# Substitutions in a helical minibinder against ribonuclease VapC

A site made of helix ends and loops poses a mixed chemical problem: hydrophobic side chains, charged groups and exposed backbone lie close together, and a binder must cover them while compensating for the water it displaces. Ribonuclease VapC presented such a site to a 92-residue minibinder. All structures here were modeled, so every effect on binding is a prediction and not a measurement.

Target sequence: MSVFVDTGVFYAHHDADASRHDAGAAALNAVLTSPEYGHVMTSDYVYDEVVTLTHRRTGDLDAGLEVGNRIRGEEYPSAIELLHSSPTLFDRAVEVHRTYADHRLSFTDAMTVAHVEYHDIDRVLSFDDDFDGIVDRLVPERLTS

Starting binder: SKEAEEFLQWLNDKANEILDEYLAKYPDLRKSTEAYFDSVMNGPADLEKNYKMLQDGLKIADEVAKDPGVNKGAVRAMKRILGLAYYLILHN

Predicted complex (target, then binder):
Amino acid sequence: MSVFVDTGVFYAHHDADASRHDAGAAALNAVLTSPEYGHVMTSDYVYDEVVTLTHRRTGDLDAGLEVGNRIRGEEYPSAIELLHSSPTLFDRAVEVHRTYADHRLSFTDAMTVAHVEYHDIDRVLSFDDDFDGIVDRLVPERLTS
Amino acid sequence: SKEAEEFLQWLNDKANEILDEYLAKYPDLRKSTEAYFDSVMNGPADLEKNYKMLQDGLKIADEVAKDPGVNKGAVRAMKRILGLAYYLILHN
């Protein structure tokens, strides 16, 4: 079974989401340590979103790059495979974004759907129920014991 | 830190669960994994030694993955666990 990990799961906690941050970290660790999930992936658009958001919220680029380095795995084999968005995937994401206009997807979300289709990804780990009805979602809070 | 020590123990427990349930036929991987976690958790702080042990474990895991009967998801999870343990000691 393959899993795509969304921005909110990587994003460092801020005051409003203390329990969500803990649930996200626990869910990611459960996925990474389970034989059930053969491939754990994310995308370059998720990297951009989480690094930019972390930098903006903390005022510290190094904090953003640290989160990004967990995705890229610069110092040893990454636990997470980083998928790169091709022009073909970009065009598909534009179509997805229009097709699901009533789901309030960001373009990063539309790109995620394009990756899910292209790579035949089984699940998306995300707090965002806007994915429901488009892809099969793993709910972080429901993965923890 | 105490949190880091607790997470290392949790990773070790997960590694043992995978070895017992899915990878019992591969004693070289078990021996390598046990030595690695013992070094990481109980040995002196020696990042270079622990990196070498990580690389040795990953190499053994890659050889195990060549067995057509092996649960490949279990091997991938084991490799992820080994890497996470190293990441944790590198940043603490």
């Amino acid at each position: 079974m393959s899993v795509f990990v969304d921005t909110g799961v990587f994003y460092a906690h801020h005051d409003a989401d203390a329990s969500r941050h803990d649930a996200g970290a626990a869910a990611l660790n459960a996925v990474l340590t389970s034989p059930e999930y053969g491939h754990v992936m994310t995308s370059d658009y998720v990297y951009d979103e989480v690094v930019t958001l972390t930098h903006r919220r903390t005022g510290d680029l190094d904090a953003g790059l640290e989160v990004g380095n967990r995705i890229r795995g610069e110092e040893y084999p990454s636990a997470i495979e980083l998928l790169h968005s091709s022009p073909t995937l970009f065009d598909r994401a534009v179509e997805v974004h229009r097709t699901y206009a009533d789901h309030r997807l960001s373009f990063t979300d539309a790109m995620t759907v394009a990756h899910v289709e292209y790579h035949d990804i089984d699940r998306v780990l995300s707090f965002d129920d806007d994915f429901d009805g488009i892809v099969d979602r793993l709910v972080p809070e429901r993965l923890t014991s | 830190s105490k949190e880091a020590e607790e997470f290392l123990q949790w990773l070790n427990d997960k590694a043992n669960e995978i070895l017992d349930e899915y990878l019992a036929k591969y004693p070289d991987l078990r021996k390598s994994t046990e030595a690695y976690f013992d070094s990481v958790m109980n040995g002196p702080a020696d990042l270079e030694k622990n990196y070498k042990m990580l690389q040795d474990g990953l190499k053994i895991a890659d050889e195990v993955a060549k067995d057509p009967g092996v649960n490949k998801g279990a091997v991938r999870a084991m490799k992820r666990i080994l890497g996470l343990a190293y990441y944790l000691i590198l940043h603490n």

Initially, binder helix 1 lay against target N29, T33 and P35, and helix 3 reached target P77. Helix 4 spanned two target segments, L32 to H39 and E75 to A79. Each round was compared with the parent, meaning the best design up to that point.

## Round 1: L90K

Replacing L90 in binder helix 4 with lysine gave a design that ranked better. Leucine had rested against target E75 without offering its carboxylate a partner, whereas lysine formed a salt bridge with it. This pairing probably explained the gain, and L90K was carried forward.

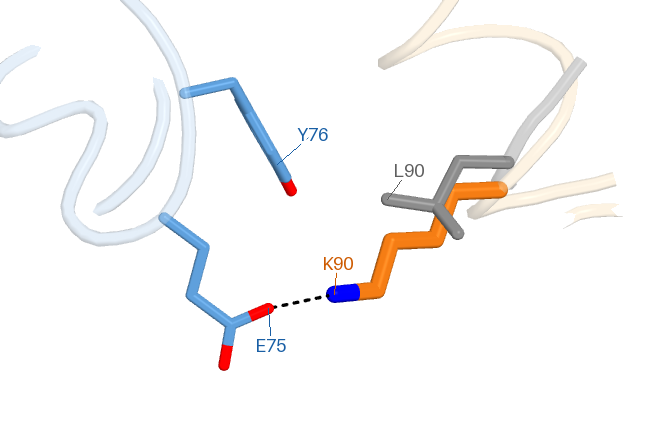
L90K beside target E75 and Y76, with the old side chain in gray, the new one in orange and target residues in blue. Here and below, any dashes link polar atoms that lie close in one sampled model; the discussion ignores those that don't recur across predictions.

## Round 2: L11V and R80E

L11V in helix 1 and R80E in helix 4 together ranked worse and were dropped. Binder R80 had hydrogen-bonded to the backbone of target L32, S34, Y37 and G38. Glutamate cannot donate such bonds, although it stayed against L32 and A79 and formed a salt bridge with target R70. Binder R76 moved onto target V31 and L32, while helix 1 lost its contacts with N29 and valine gave up the marginal contact of L11 with T33. Either substitution could have caused the decline.

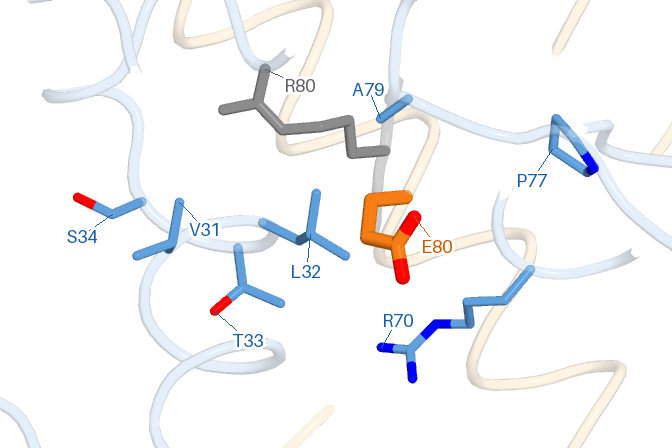
R80E with target V31, L32, T33, S34, R70, P77 and A79.

## Round 3: L11A

On its own, L11A ranked far worse, so the parent stood. Binder L11 had only grazed target T33, and losing so faint a contact hardly explained the result. Leucine may instead have supported helix 1 within the binder's own fold.

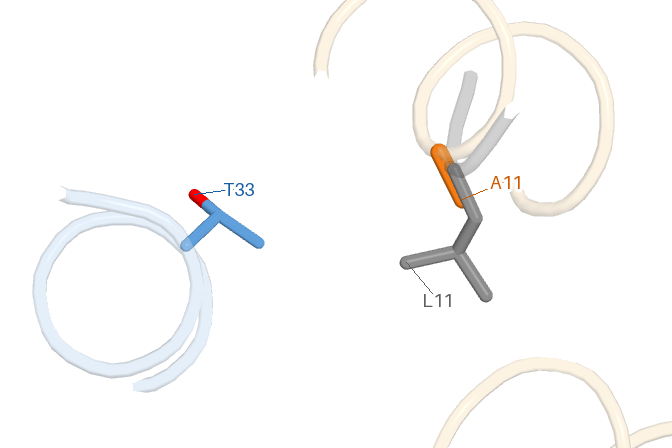
L11A near target T33.

## Round 4: F7Y, A74L and R76F

A variant combining F7Y in helix 1 with A74L and R76F in helix 4 ranked far worse and was discarded. In the parent, these positions touched target N29, P35 and the G38–H39 pair, respectively. The variant could not be placed reliably on the target. Crowding by the new side chains was plausible, but no single substitution could be blamed.

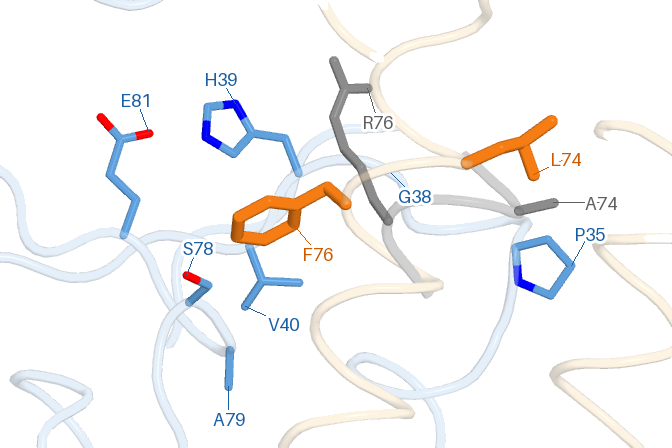
R76F and A74L with target residues including P35, G38, H39 and V40.

## Round 5: L84K

Lysine in place of L84, in helix 4, ranked far worse and was not kept. Hydrophobic contact with target L32 gave way to a hydrogen bond to the backbone of target Y37. Binder R80 also lost its bond to S34, and binder K14 and Y87 parted from T33 and R70. The new bond apparently could not repay the cost of placing a charge at a nonpolar contact.

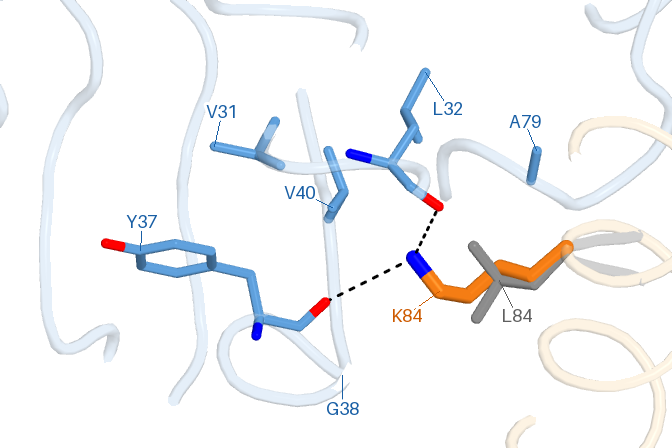
L84K, with the old binder laid onto the new pose, among target V31, L32, Y37, G38, V40 and A79.

## Round 6: K14E

The helix 1 charge reversal K14E ranked far worse, and lysine stayed. Binder K14 had lain against target T33, which glutamate scarcely reached. The longer chain or positive charge of lysine may have mattered, although no salt bridge to the target was seen and the contact change was small for so large an effect.

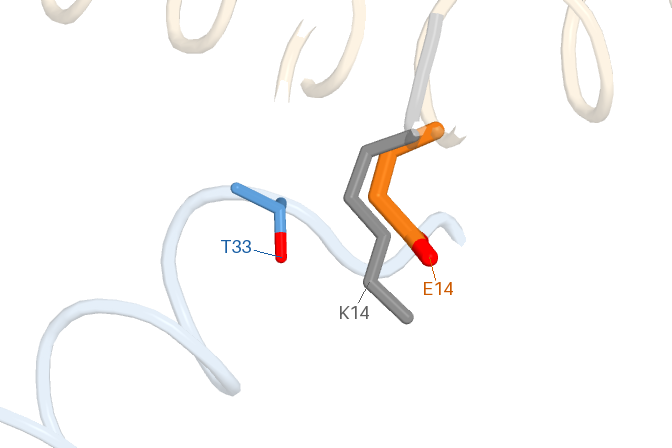
K14E beside target T33.

## Round 7: R80F

With R80F in helix 4, the design ranked better and became the parent. Phenylalanine surrendered the backbone hydrogen bonds of arginine but kept contact with target L32 and A79 and added T33 and Y76. Binder R76 now bonded to the backbone of target V31 and L32, while helix 1 lost contacts at N29 and T33. Broader nonpolar burial, with another arginine serving the backbone, probably outweighed the losses.

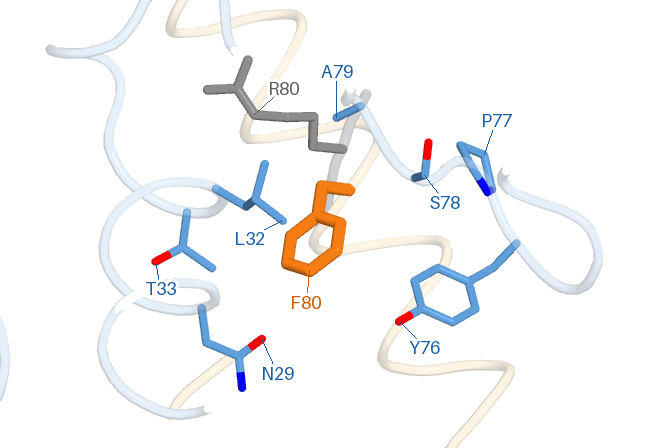
R80F with target N29, L32, T33 and Y76 through A79.

## Round 8: F80R and G83I

Restoring arginine by F80R while adding G83I, a turn along helix 4, ranked better, and both were carried forward. The binder shifted on the target. Its R80 regained the backbone bonds and touched target V40, while its R76 released V31 and L32. Binder F7 and W10 returned to target N29, and binder Y51 met Y76.

Where glycine had only skimmed target Y76, I83 lay against P77, S78 and A79. This design differed from the round 1 design by G83I alone, so isoleucine accounted for the advance over that design, probably by filling space beside the loop.

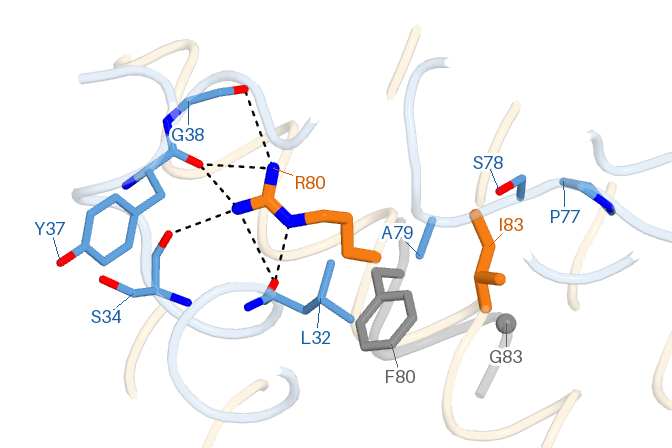
F80R and G83I with target L32, S34, Y37, G38, P77, S78 and A79.

## Round 9: G43E

G43E, in a binder loop, left the ranking about the same and was not adopted. Neither residue made persistent contact with the target, consistent with a position outside the interface. A new hydrogen bond from binder H91 to target Y76 brought no evident benefit.

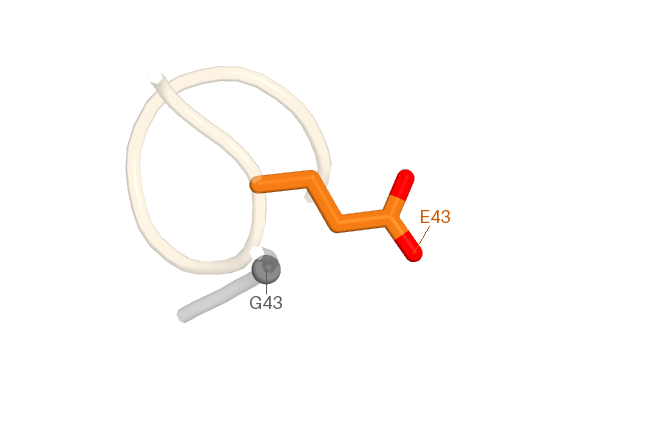
G43E, with no target residue close enough to be drawn.

## Round 10: K14E

Applied to the parent that now carried I83, K14E ranked worse and was again set aside. Both lysine and glutamate only brushed target T33, so the contacts did not explain the decline. The penalty was milder than in round 6, perhaps because lysine was already less engaged.

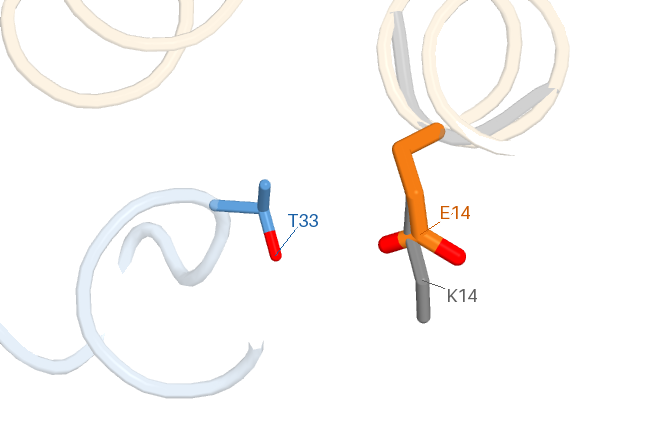
K14E near target T33.

## Round 11: K14N

The neutral substitution K14N ranked far worse, leaving the parent in place. Lysine had been at the edge of contact with target T33, and the variant yielded no dependable binding geometry. An added negative charge therefore could not explain every loss at this position. Asparagine is short and a poor helix former, so it may have unsettled helix 1.

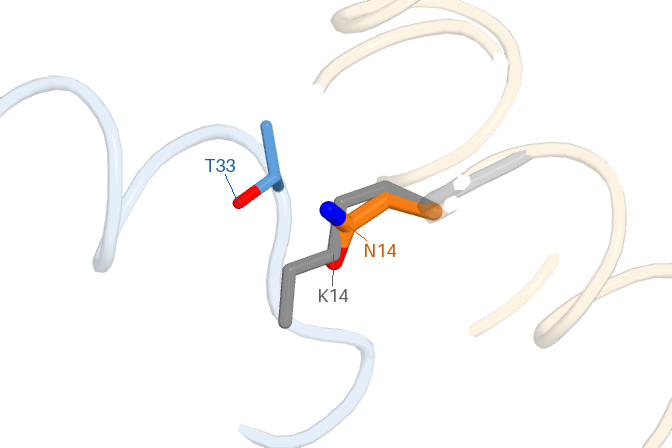
K14N near target T33, with the variant laid onto the parent's pose.

## Round 12: Y87D

Y87D in helix 4 ranked better and was retained. Tyrosine had leaned on target R70 and Y76, whereas aspartate stayed against Y76 and hydrogen-bonded to it. Binder H91 reached R70 and binder K14 settled back onto T33, although binder Y51 left P77. A smaller side chain may have fitted this spot more easily, with the hydrogen bond a possible further benefit.

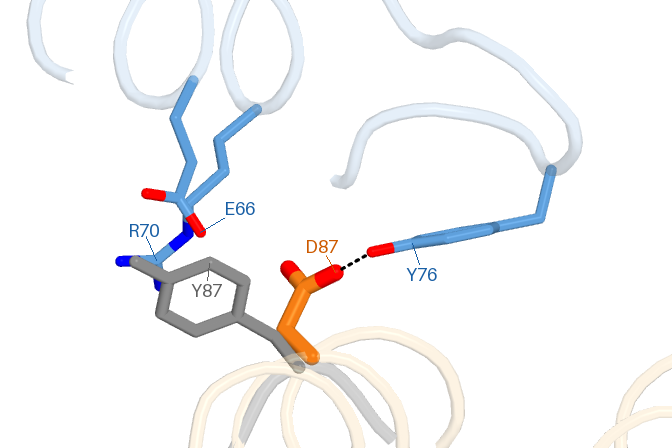
Y87D with target E66, R70 and Y76.

## Round 13: Y86F

Removing a hydroxyl from helix 4 through Y86F made no appreciable difference to the ranking, and the parent was unchanged. Both rings sat against target Y76, suggesting that the ring supplied the contact and the hydroxyl was dispensable.

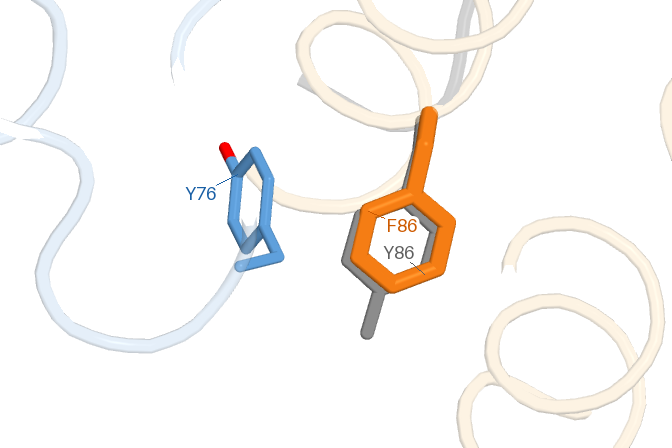
Y86F beside target Y76.

## Round 14: I18V and A74T

The pair I18V in helix 1 and A74T in helix 4 ranked about level with the parent and was not taken forward. Both positions remained against target P35, which seemed to tolerate modest changes in the size of its neighbors. Binder R76 gained a hydrogen bond to target H39, while binder R80 lost its bond to G38.

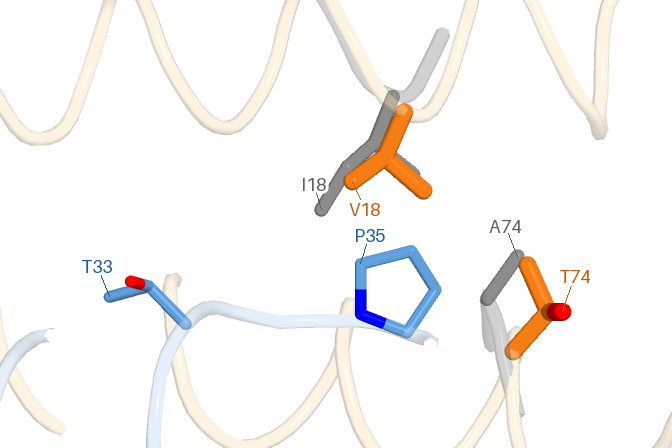
I18V and A74T with target T33 and P35.

## Round 15: L58K, R80F and Y86A

Together, L58K in helix 3 and R80F and Y86A in helix 4 ranked far worse, and none was kept. Binder positions 58 and 86 lost their hold on target P77 and Y76, respectively. The binder shifted, separating its Y51 from Y76 and its F7 and W10 from N29. F80 replaced the backbone bonds with the same contacts it had made in round 7. Uncovering target Y76 and P77 was thus a plausible cause, although F80 might also have been less suitable alongside I83.

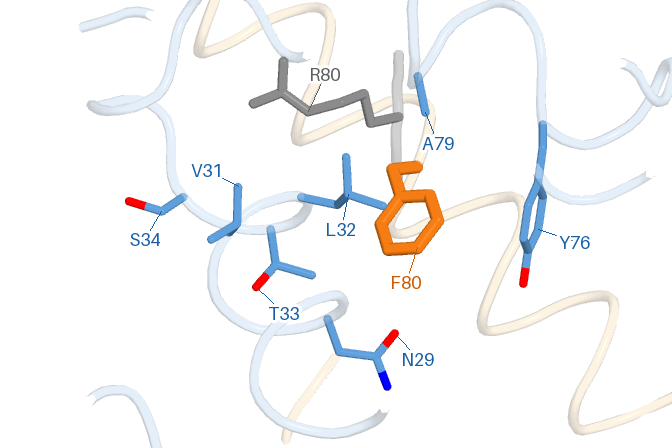
R80F with target N29, V31, L32, T33, S34, Y76 and A79.

## Round 16: R76A, Y86F and K90Y

The helix 4 combination of R76A, Y86F and K90Y ranked better and became the parent. Binder A76 still touched target G38 but no longer H39, and F86 stayed against target Y76. Y90 gave up the salt bridge of lysine and lay against target E75 and Y76. Binder H91 gained hydrogen bonds to target R70 and Y76, while R80 lost its bond to G38. Since Y86F alone had been neutral, the gain probably involved the other substitutions, whose effects were not separated.

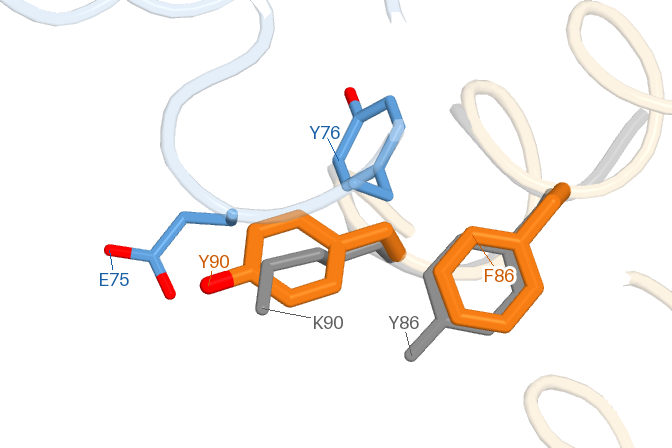
K90Y and Y86F with target E75 and Y76.

## Round 17: Y51N and D87I

The ranking held about steady with Y51N in helix 3 and D87I in helix 4, so neither was adopted. Asparagine lost the contacts of binder Y51 with target Y76 and P77. Isoleucine still touched target R70 and Y76, but without the salt bridge and hydrogen bond that D87 made to them in this parent. Binder L54 replaced L58 against P77, and binder H91 left R70 and leaned on Y76. Nonpolar contact may have offset the lost polar bonds, which were evidently not essential in this combination.

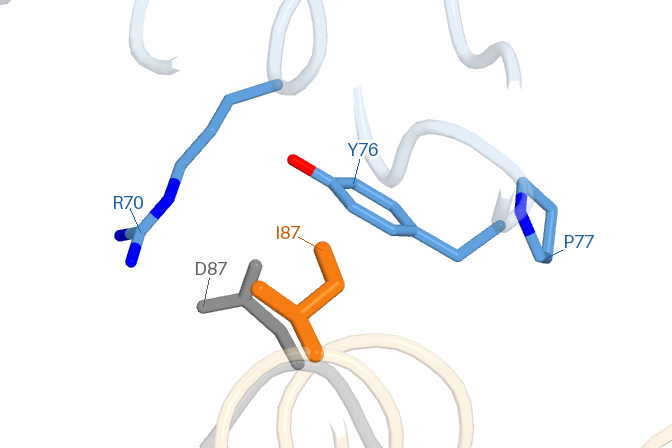
D87I with target R70, Y76 and P77.

## The final design: R76A, G83I, Y86F, Y87D and L90Y

The round 16 design was the best overall. It ranked far better than the start, and its interface was predicted with confidence.

Final binder: SKEAEEFLQWLNDKANEILDEYLAKYPDLRKSTEAYFDSVMNGPADLEKNYKMLQDGLKIADEVAKDPGVNKGAVAAMKRILILAFDLIYHN

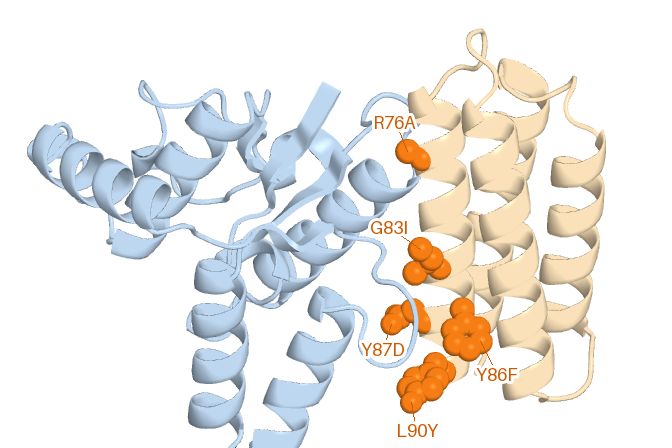
The final complex, with the target in pale blue, the binder in pale orange and side chains that differ from the start as orange spheres.

## What the predictions favored at this site

Binder helix 4 carried most of the modeled interface. The predictions favored a hydrophobic residue at position 84 against target L32, and isoleucine over glycine at 83 against target P77 to A79. Position 80 could use arginine to bond to the exposed backbone. Phenylalanine ranked better there while G83 and R76 were present, but it was never tested alone beside I83.

Around target Y76, the favored arrangement was an aromatic ring at binder position 86 and aspartate in preference to tyrosine at 87, where isoleucine was tolerated alongside Y51N. At position 90, facing target E75, lysine outranked leucine, and tyrosine belonged to the best combination. Binder H91 added hydrogen bonds to target E66, R70 and Y76, and binder Y51 and L58 covered P77. In helix 1, F7, W10, I18 and Y22 supplied aromatic and aliphatic surface for target N29, T33 and P35.

The predictions argued against lysine at binder position 84, alanine at 11, and glutamate or asparagine at 14, even though L11 and K14 touched the target only sparingly. Combined substitutions also suggested, less certainly, avoiding bulky hydrophobic groups at binder positions 74 and 76 together, or stripping nonpolar cover from target Y76 and P77.